Researcher: The target is an archaeal UbiX family flavin prenyltransferase: MNIVVGITGASGYRLAHEVVRGLGEHEVNVHLITTKPAETIAAIEGENPERTRELAYRHYREDELEACISSSTCPMDGMVIVPCSLKSLSAITHGYCNNLIIRCAENMLRMKKPLVVMPRETPLSAQALDNMAQLVRDGAIMLPPIIEYYTRPHTIEDLNHFFVGKVLDTFAIKHNYPKWRGIR

The starting binder is a nanobody, numbered sequentially along its chain: QVQLQESGGGLVQTGGSLRLSCKASGRTSSIYRMAWSRQAPGKQREFVASISLESGYTYYSGSVKGRFTVSRDNAKETVYLQMNDLKPEDSAVYYCAASRQEYNALASRYYDYWGRGTQVTVSS

The two are predicted to dock like this:
Amino acid sequence: MNIVVGITGASGYRLAHEVVRGLGEHEVNVHLITTKPAETIAAIEGENPERTRELAYRHYREDELEACISSSTCPMDGMVIVPCSLKSLSAITHGYCNNLIIRCAENMLRMKKPLVVMPRETPLSAQALDNMAQLVRDGAIMLPPIIEYYTRPHTIEDLNHFFVGKVLDTFAIKHNYPKWRGIR
Amino acid sequence: QVQLQESGGGLVQTGGSLRLSCKASGRTSSIYRMAWSRQAPGKQREFVASISLESGYTYYSGSVKGRFTVSRDNAKETVYLQMNDLKPEDSAVYYCAASRQEYNALASRYYDYWGRGTQVTVSS
Repeated sequence: MNIVVGITGASGYRLAHEVVRGLGEHEVNVHLITTKPAETIAAIEGENPERTRELAYRHYREDELEACISSSTCPMDGMVIVPCSLKSLSAITHGYCNNLIIRCAENMLRMKKPLVVMPRETPLSAQALDNMAQLVRDGAIMLPPIIEYYTRPHTIEDLNHFFVGKVLDTFAIKHNYPKWRGIR
Repeated sequence: QVQLQESGGGLVQTGGSLRLSCKASGRTSSIYRMAWSRQAPGKQREFVASISLESGYTYYSGSVKGRFTVSRDNAKETVYLQMNDLKPEDSAVYYCAASRQEYNALASRYYDYWGRGTQVTVSS
């Protein structure tokens, strides 16, 4: 299974790292693309992007438009954008393919392959909400990393692992990450 | 070509410890990362731990994190797996592996060279 992971310039680099790790641990070939703003966020948040790249099958620059994954004929099984900045959200919604992440996302939409978008912003503007609604109508899975307490998380890792599980569920991958099981 | 030779396997009681060794020989300058995987009867081979020979950075599977430690001695071209607090489910053939690549740290199927394995048996 080959999944593209795009990391863009919004808060939550550790969540992105844990998504890459979770996919890699479940035998997924991760095709990783990281924007320059995302690397700046990683540094601010005390994260090292090289630790994330080591987990990937292949790493690409955002300007590497000659890469196989920029073509709709390259056999990718889906894509996750984590975190998705509002800039990237808008670019995907309006087909403004100015980098490799947006190009790959457009390919997923037009080829009807799974596209998980994890926008991180609060509060949200009407324009951002309209863009999210339009992407869902276009077939994207909108998965904002809204915190949950039902699984009784004790650490940031616990919070992030809940969302790693949600991403794996989207690709029908069995896993043991925390999930809500309801009240007995 | 690179040859990998594991040693240190054996029988141990639950809660015990073992230390595995893997010595690399041949064209070892081409190796970038070394790893341990294991396979129990009737199960698929699973990743256990890896270490970059350049940076020393390590990765562990969730099932062994906190109990197992991978380390290296580049002068001896050897990596070690210290296994503490052993459980019956840790019983398996343990394989050493080496990769000519730094990436795919968790994907054992992309490792280029493999040892013959050493048996670890943890009794109740």

How does it sit?

Modeller: All structures and binding effects here are computed, not measured. The binder's CDR3 residues Asn104 and Ala105 pair backbone to backbone with target Glu54, at a helix end, and Asn104 also with Ala56. Binder Arg33 and Tyr59 bond to Glu54, Leu106 rests on target Leu55, and Arg109 and Tyr110 cover target Glu27, Asn29 and Tyr57. This design is our first reference.

Researcher: With Arg33Tyr and Glu102Tyr in the binder, does it still hold the target as well?

Modeller: No, it is predicted to hold less well, and has no reliable placement. In CDR1, Arg33 forms a salt bridge with target Glu54, which CDR3's Glu102 only brushes. Tyrosine cannot supply that positive charge, though either edit could be responsible.

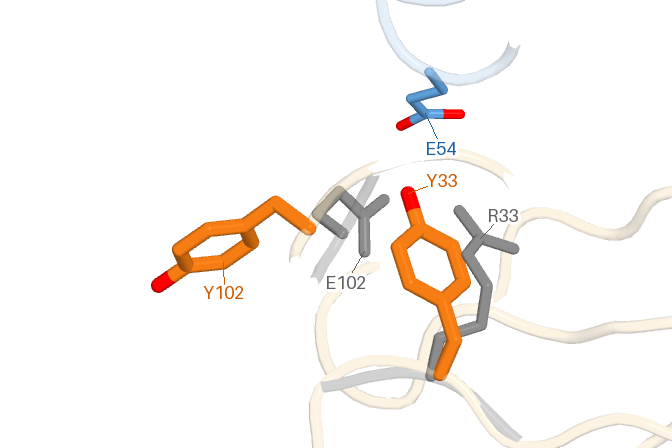
Arg33Tyr and Glu102Tyr overlaid on the reference pose near target Glu54, with old side chains gray, new ones orange and target residues blue. Throughout, dashed lines are the polar contacts of just the one model drawn; the text counts only contacts that most of the models share.

Researcher: Does the variant with Tyr57Leu and Leu106Tyr gain or lose affinity?

Modeller: It loses predicted affinity, and its position is uncertain. The binder's Tyr57, in CDR2, lies against target Arg51, and Leu106 against target Leu55. Losing a flat ring beside arginine could hurt, as could putting a larger, more polar group on a hydrophobic contact.

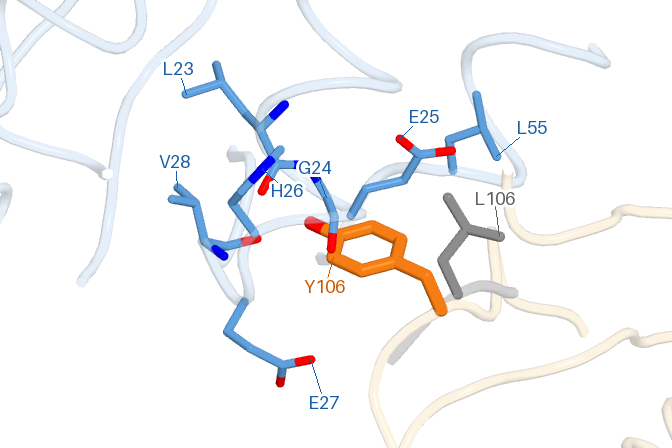
Leu106Tyr overlaid on the reference pose, with target Leu23 through Val28 and Leu55.

Researcher: What happens with Tyr103Leu and Asn104Gly?

Modeller: Predicted binding deteriorates, with no dependable pose. Binder Tyr103 only skims target Arg53, Glu54, Ala56 and Tyr57, whereas Asn104 makes the backbone pairing and leans on that tyrosine. Glycine may loosen this stretch of CDR3, but the edits cannot be separated here.

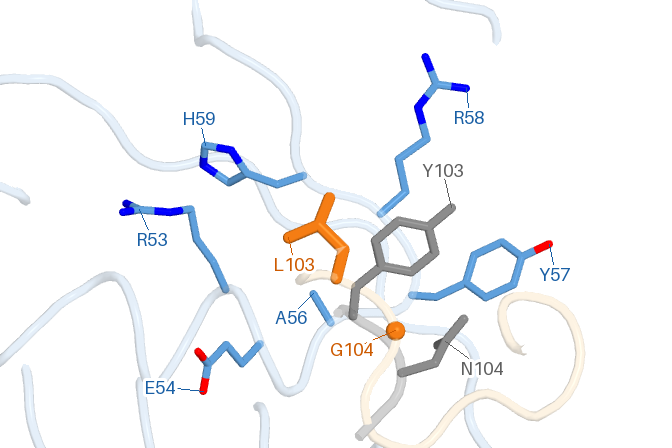
Tyr103Leu and Asn104Gly beside target Arg53, Glu54 and Ala56 through His59.

Researcher: What's the likely effect of Ser55Tyr with Leu106Phe?

Modeller: A predicted loss, again without a settled pose. CDR2's Ser55 grazes target Glu54, and binder Leu106 meets target Leu55. Both replacements add bulky rings, so crowding is possible, though there are no trustworthy new contacts to show it.

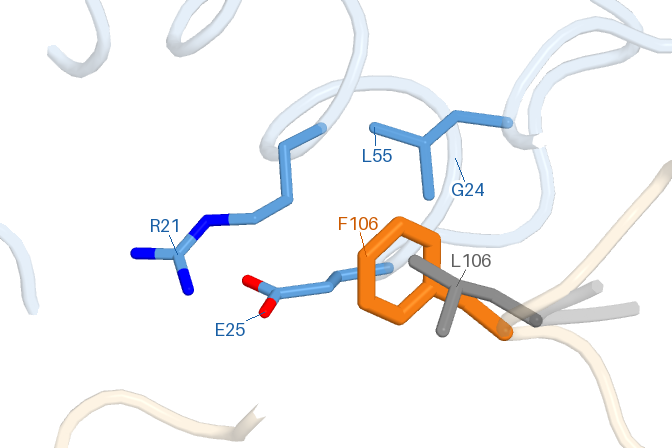
Leu106Phe with target Arg21, Gly24, Glu25 and Leu55.

Researcher: Does Tyr103Asp undermine what the reference does well?

Modeller: Yes, in the prediction it does, and the binder cannot be placed with confidence. The tyrosine's contacts are light, so little packing is at stake. Aspartate brings negative charge near target Glu54, which may be unwelcome even with target Arg53 close by.

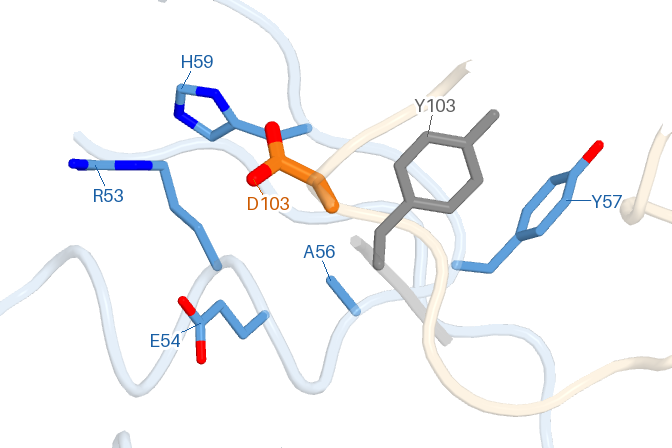
Tyr103Asp near target Arg53, Glu54, Ala56, Tyr57 and His59.

Researcher: Does the Glu102Arg variant hold on as well as the reference?

Modeller: Yes, and it is predicted to hold far better. The binder's glutamate sits at the fringe of target Glu54, acid near acid. Arginine reverses the charge and reaches target Glu50 to form a salt bridge, which suits this acidic helix face. This variant becomes the reference.

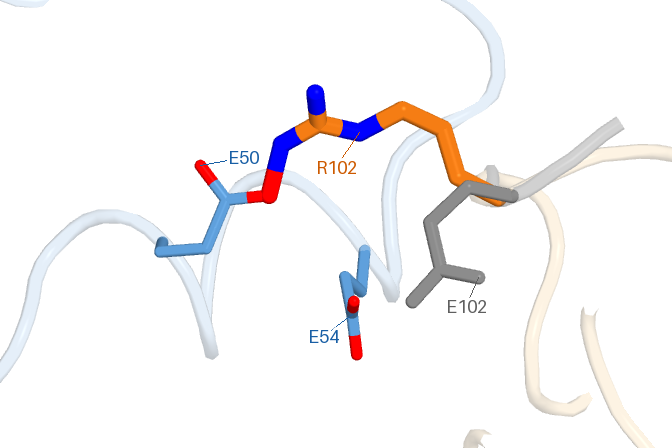
Glu102Arg with target Glu50 and Glu54.

Researcher: Does Arg102His gain or lose affinity?

Modeller: It loses a great deal of predicted affinity. The bridge to target Glu50 disappears, and histidine makes only faint contact with Glu54. It is shorter and mostly uncharged, which suggests that removing the original acid is not enough. Arg102 stays.

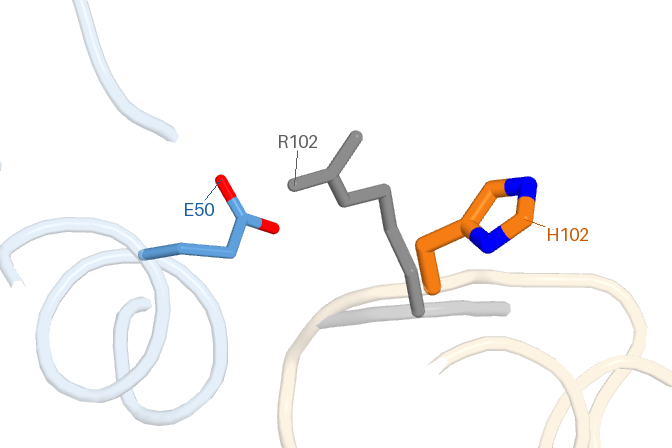
Arg102His with target Glu50.

Researcher: What happens to binding with Tyr103His and Leu106Phe?

Modeller: It deteriorates sharply in the prediction. Binder residue 103 trades contact with target Arg53 for a hydrogen bond to the backbone of target Tyr57. Phe106 keeps leucine's contacts with target Arg21, Glu25 and Leu55, and adds Gly24.

Elsewhere, binder Tyr59 and Tyr60 lose hydrogen bonds to target Arg51 and Arg21. Binder Lys65 gives up its salt bridge with target Glu157 and sits near the like-charged Arg21. The larger ring may shift the binder, but neither edit is isolated.

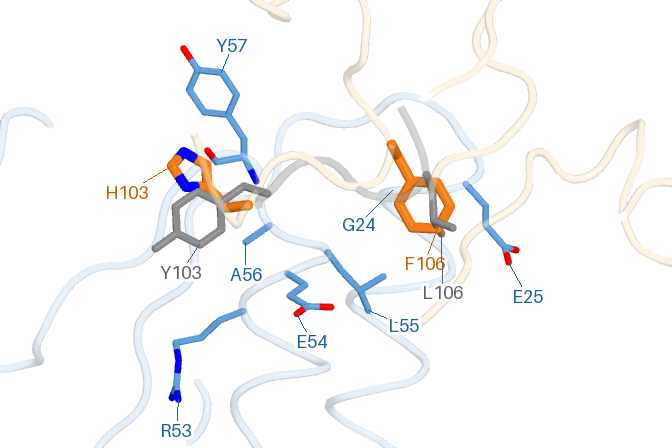
Tyr103His and Leu106Phe with target Gly24, Glu25 and Arg53 through Tyr57.

Researcher: What's the likely effect of Tyr57Phe with Tyr103Arg?

Modeller: A predicted gain, and both edits enter the reference. Without its hydroxyl, binder residue 57 loses a hydrogen bond to target Asn48, but the ring now lies against Glu50 as well as Arg51. Arg103 exchanges firm contact with target Arg53 for light touches from there to His59, and binder Ser52 gains a hydrogen bond to Glu54. Better ring seating or extra positive charge could explain the gain.

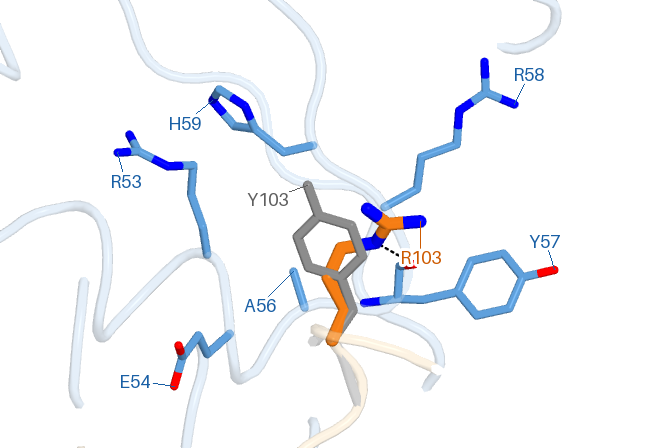
Tyr103Arg beside target Arg53, Glu54 and Ala56 through His59.

Researcher: Does Asn104Gly alone undermine the reference?

Modeller: Yes, predicted binding falls greatly. The backbone bonds to target Glu54 and Ala56 survive, but the side chain resting on target Tyr57 is gone. Binder Arg103 settles against that tyrosine, while Tyr110 stops nestling against target Asn29. Asparagine probably contributes both packing and a less flexible loop.

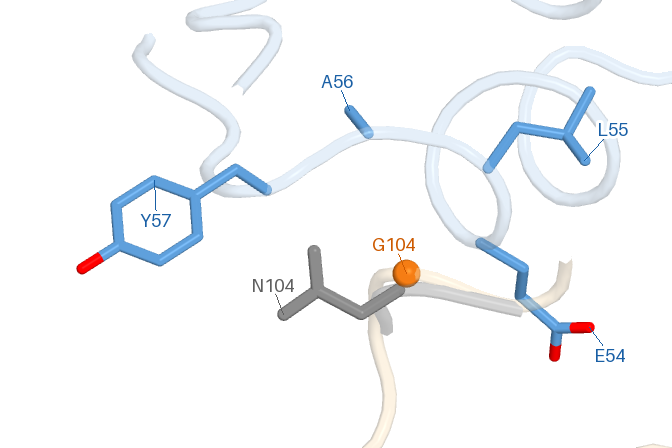
Asn104Gly with target Glu54 through Tyr57.

Researcher: Does the Ala107Leu variant hold the target as well?

Modeller: No, it is expected to hold less well. CDR3's Ala107 has no consistent target contact. Leucine reaches target Glu27, but binder Arg109 stops lying against that residue. A greasy side chain seems a poor exchange for arginine beside an acid.

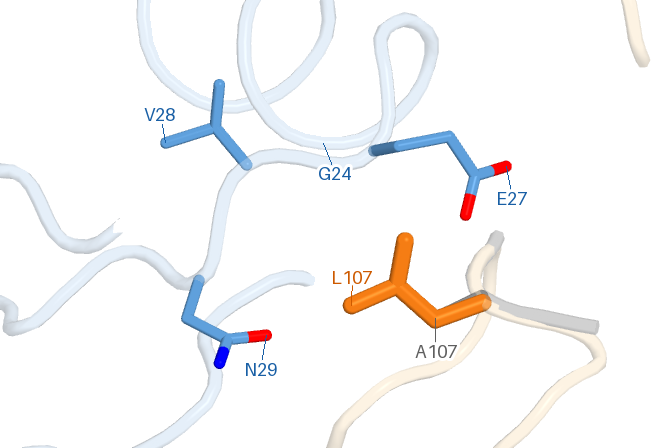
Ala107Leu with target Gly24, Glu27, Val28 and Asn29.

Researcher: Do Asn104Gly and Ala107Leu together gain or lose affinity?

Modeller: They lose predicted affinity. Gly104 keeps the backbone pairing, and Leu107 contacts target Glu27 and Tyr57, perhaps partly replacing asparagine on that ring. Binder Ser108 gains hydrogen bonds to Glu27, but Arg109 loses its salt bridge, hydrogen bond and packing there. The new contacts apparently do not repay those losses.

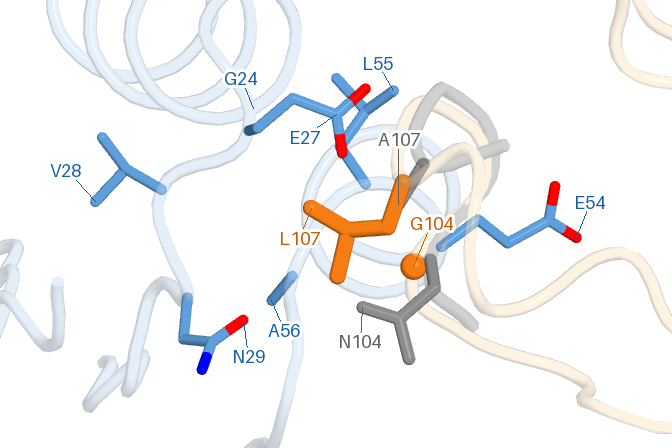
Asn104Gly and Ala107Leu with target Gly24, Glu27 through Asn29 and Glu54 through Ala56.

Researcher: What happens when the binder carries Asn104Ile?

Modeller: Predicted binding deteriorates severely, and no reliable pose emerges. Isoleucine branches close to the backbone, which may disturb the pairing that asparagine makes with target Glu54 and Ala56. Given the glycine result, this position seems to need a particular shape against target Tyr57.

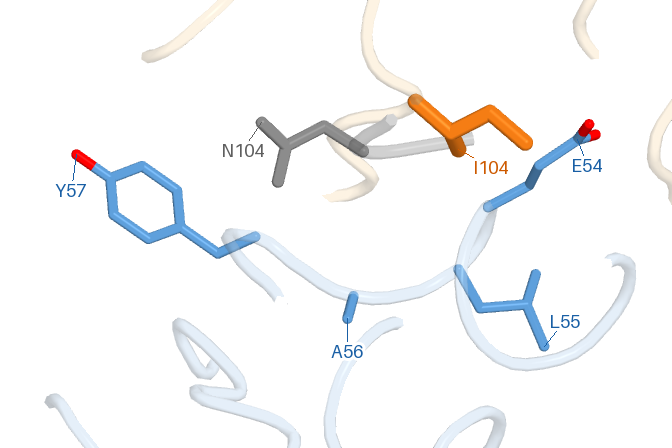
Asn104Ile with target Glu54 through Tyr57.

Researcher: What's the likely effect of Arg102Ser with Ala105Tyr?

Modeller: A large predicted loss, with the placement uncertain. In this reference, binder Arg102 only brushes target Glu54, though serine still removes its charge. Ala105 bonds to the Glu54 backbone and tucks against target Leu55, where tyrosine may not fit. Either edit could do the damage.

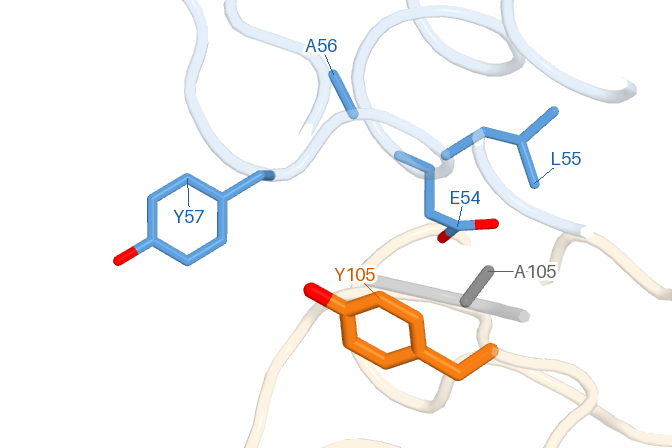
Ala105Tyr with target Glu54 through Tyr57.

Researcher: Do Thr58Arg and Arg103Trp undermine the reference?

Modeller: Yes, predicted binding weakens. Binder residue 58, in CDR2, merely grazes target Arg51 before and after. Trp103 turns arginine's light touches into firmer contact with target Arg53, Glu54 and His59. These contacts don't explain the loss, though moving positive charge from beside Glu54 to beside Arg51 might.

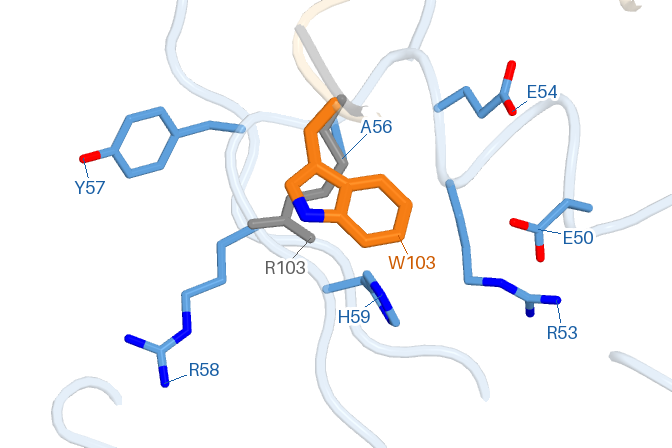
Arg103Trp with target Glu50, Arg53, Glu54 and Ala56 through His59.

Researcher: Does the variant with Asn104Gly and Tyr110Ile hold on as well?

Modeller: No, its predicted hold is weaker. Binder Tyr110 hydrogen-bonds to target Asn29 and lies against both it and Tyr57, while isoleucine makes no lasting contact. Gly104 keeps only its backbone bonds, so both edits strip cover from target Tyr57.

Binder Arg103, Phe57 and Ser108 pick up contacts with target Tyr57, Glu54 and Glu27 respectively, apparently too little to compensate, and Ser52 loses its bond to Glu54.

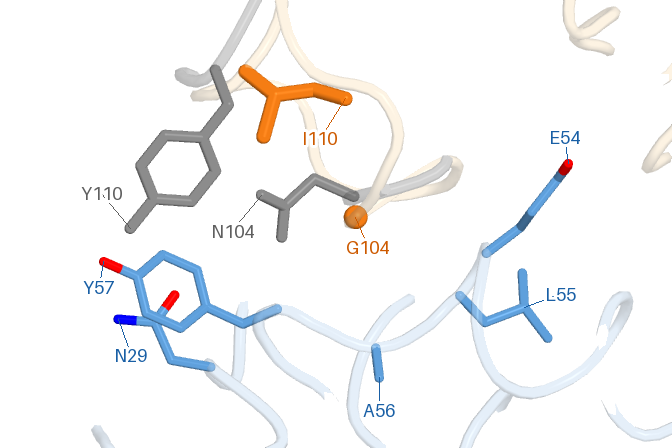
Asn104Gly and Tyr110Ile with target Asn29 and Glu54 through Tyr57.

Researcher: Does Ser55Lys with Asp112Glu gain or lose affinity?

Modeller: It gains predicted affinity and becomes the reference. Binder Ser55 hydrogen-bonds to target Glu54, whereas the longer, positive lysine lies along Glu50 and forms a salt bridge with it. Binder Ser52 also releases Glu54, but Tyr32 and Phe57 gain contact there. CDR3 residue 112 has no stable target contact in either form, so lysine is the more plausible cause, although it is not tested alone.

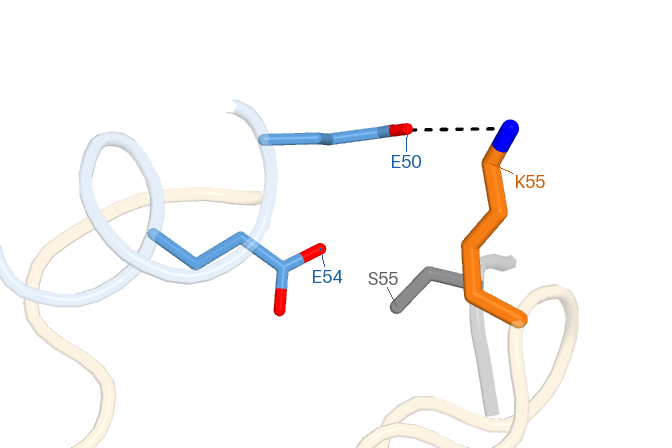
Ser55Lys with target Glu50 and Glu54.

Researcher: Which design is best overall?

Modeller: That one, carrying Ser55Lys, Tyr57Phe, Glu102Arg, Tyr103Arg and Asp112Glu. It has a confidently modelled interface and is predicted to bind far better than the start. Its sequence is: QVQLQESGGGLVQTGGSLRLSCKASGRTSSIYRMAWSRQAPGKQREFVASISLEKGFTYYSGSVKGRFTVSRDNAKETVYLQMNDLKPEDSAVYYCAASRQRRNALASRYYEYWGRGTQVTVSS

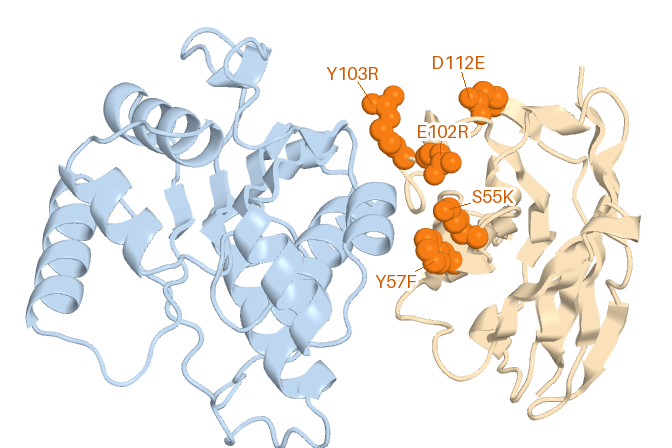
The final complex, with the target pale blue, the binder pale orange and side chains that differ from the start as orange spheres.

Researcher: What does this target want from a binder?

Modeller: The predictions favor long, positive side chains around target Glu50 and Glu54: Arg33, Lys55 and Arg102. Position 102 gives the clearest single-edit gain, although Lys55 holds the Glu50 bridge in the final model. Aromatic Tyr32, Phe57 and Tyr59 cover the same helix, and Arg103 ends up against target Arg58 and the Tyr57 backbone.

They also favor preserving the CDR3 fit: Asn104 and small Ala105 for backbone pairing, Leu106 on target Leu55, Arg109 at Glu27, and Tyr110 over Asn29 and Tyr57. In the framework, Tyr60, Gly62 and Lys65 engage target Arg21, Glu25 and Glu157.

They disfavor acids at binder positions 102 and 103, glycine or isoleucine at 104, and leucine at 107. Rings at 105 or 106 also look risky, though they appear only alongside other edits.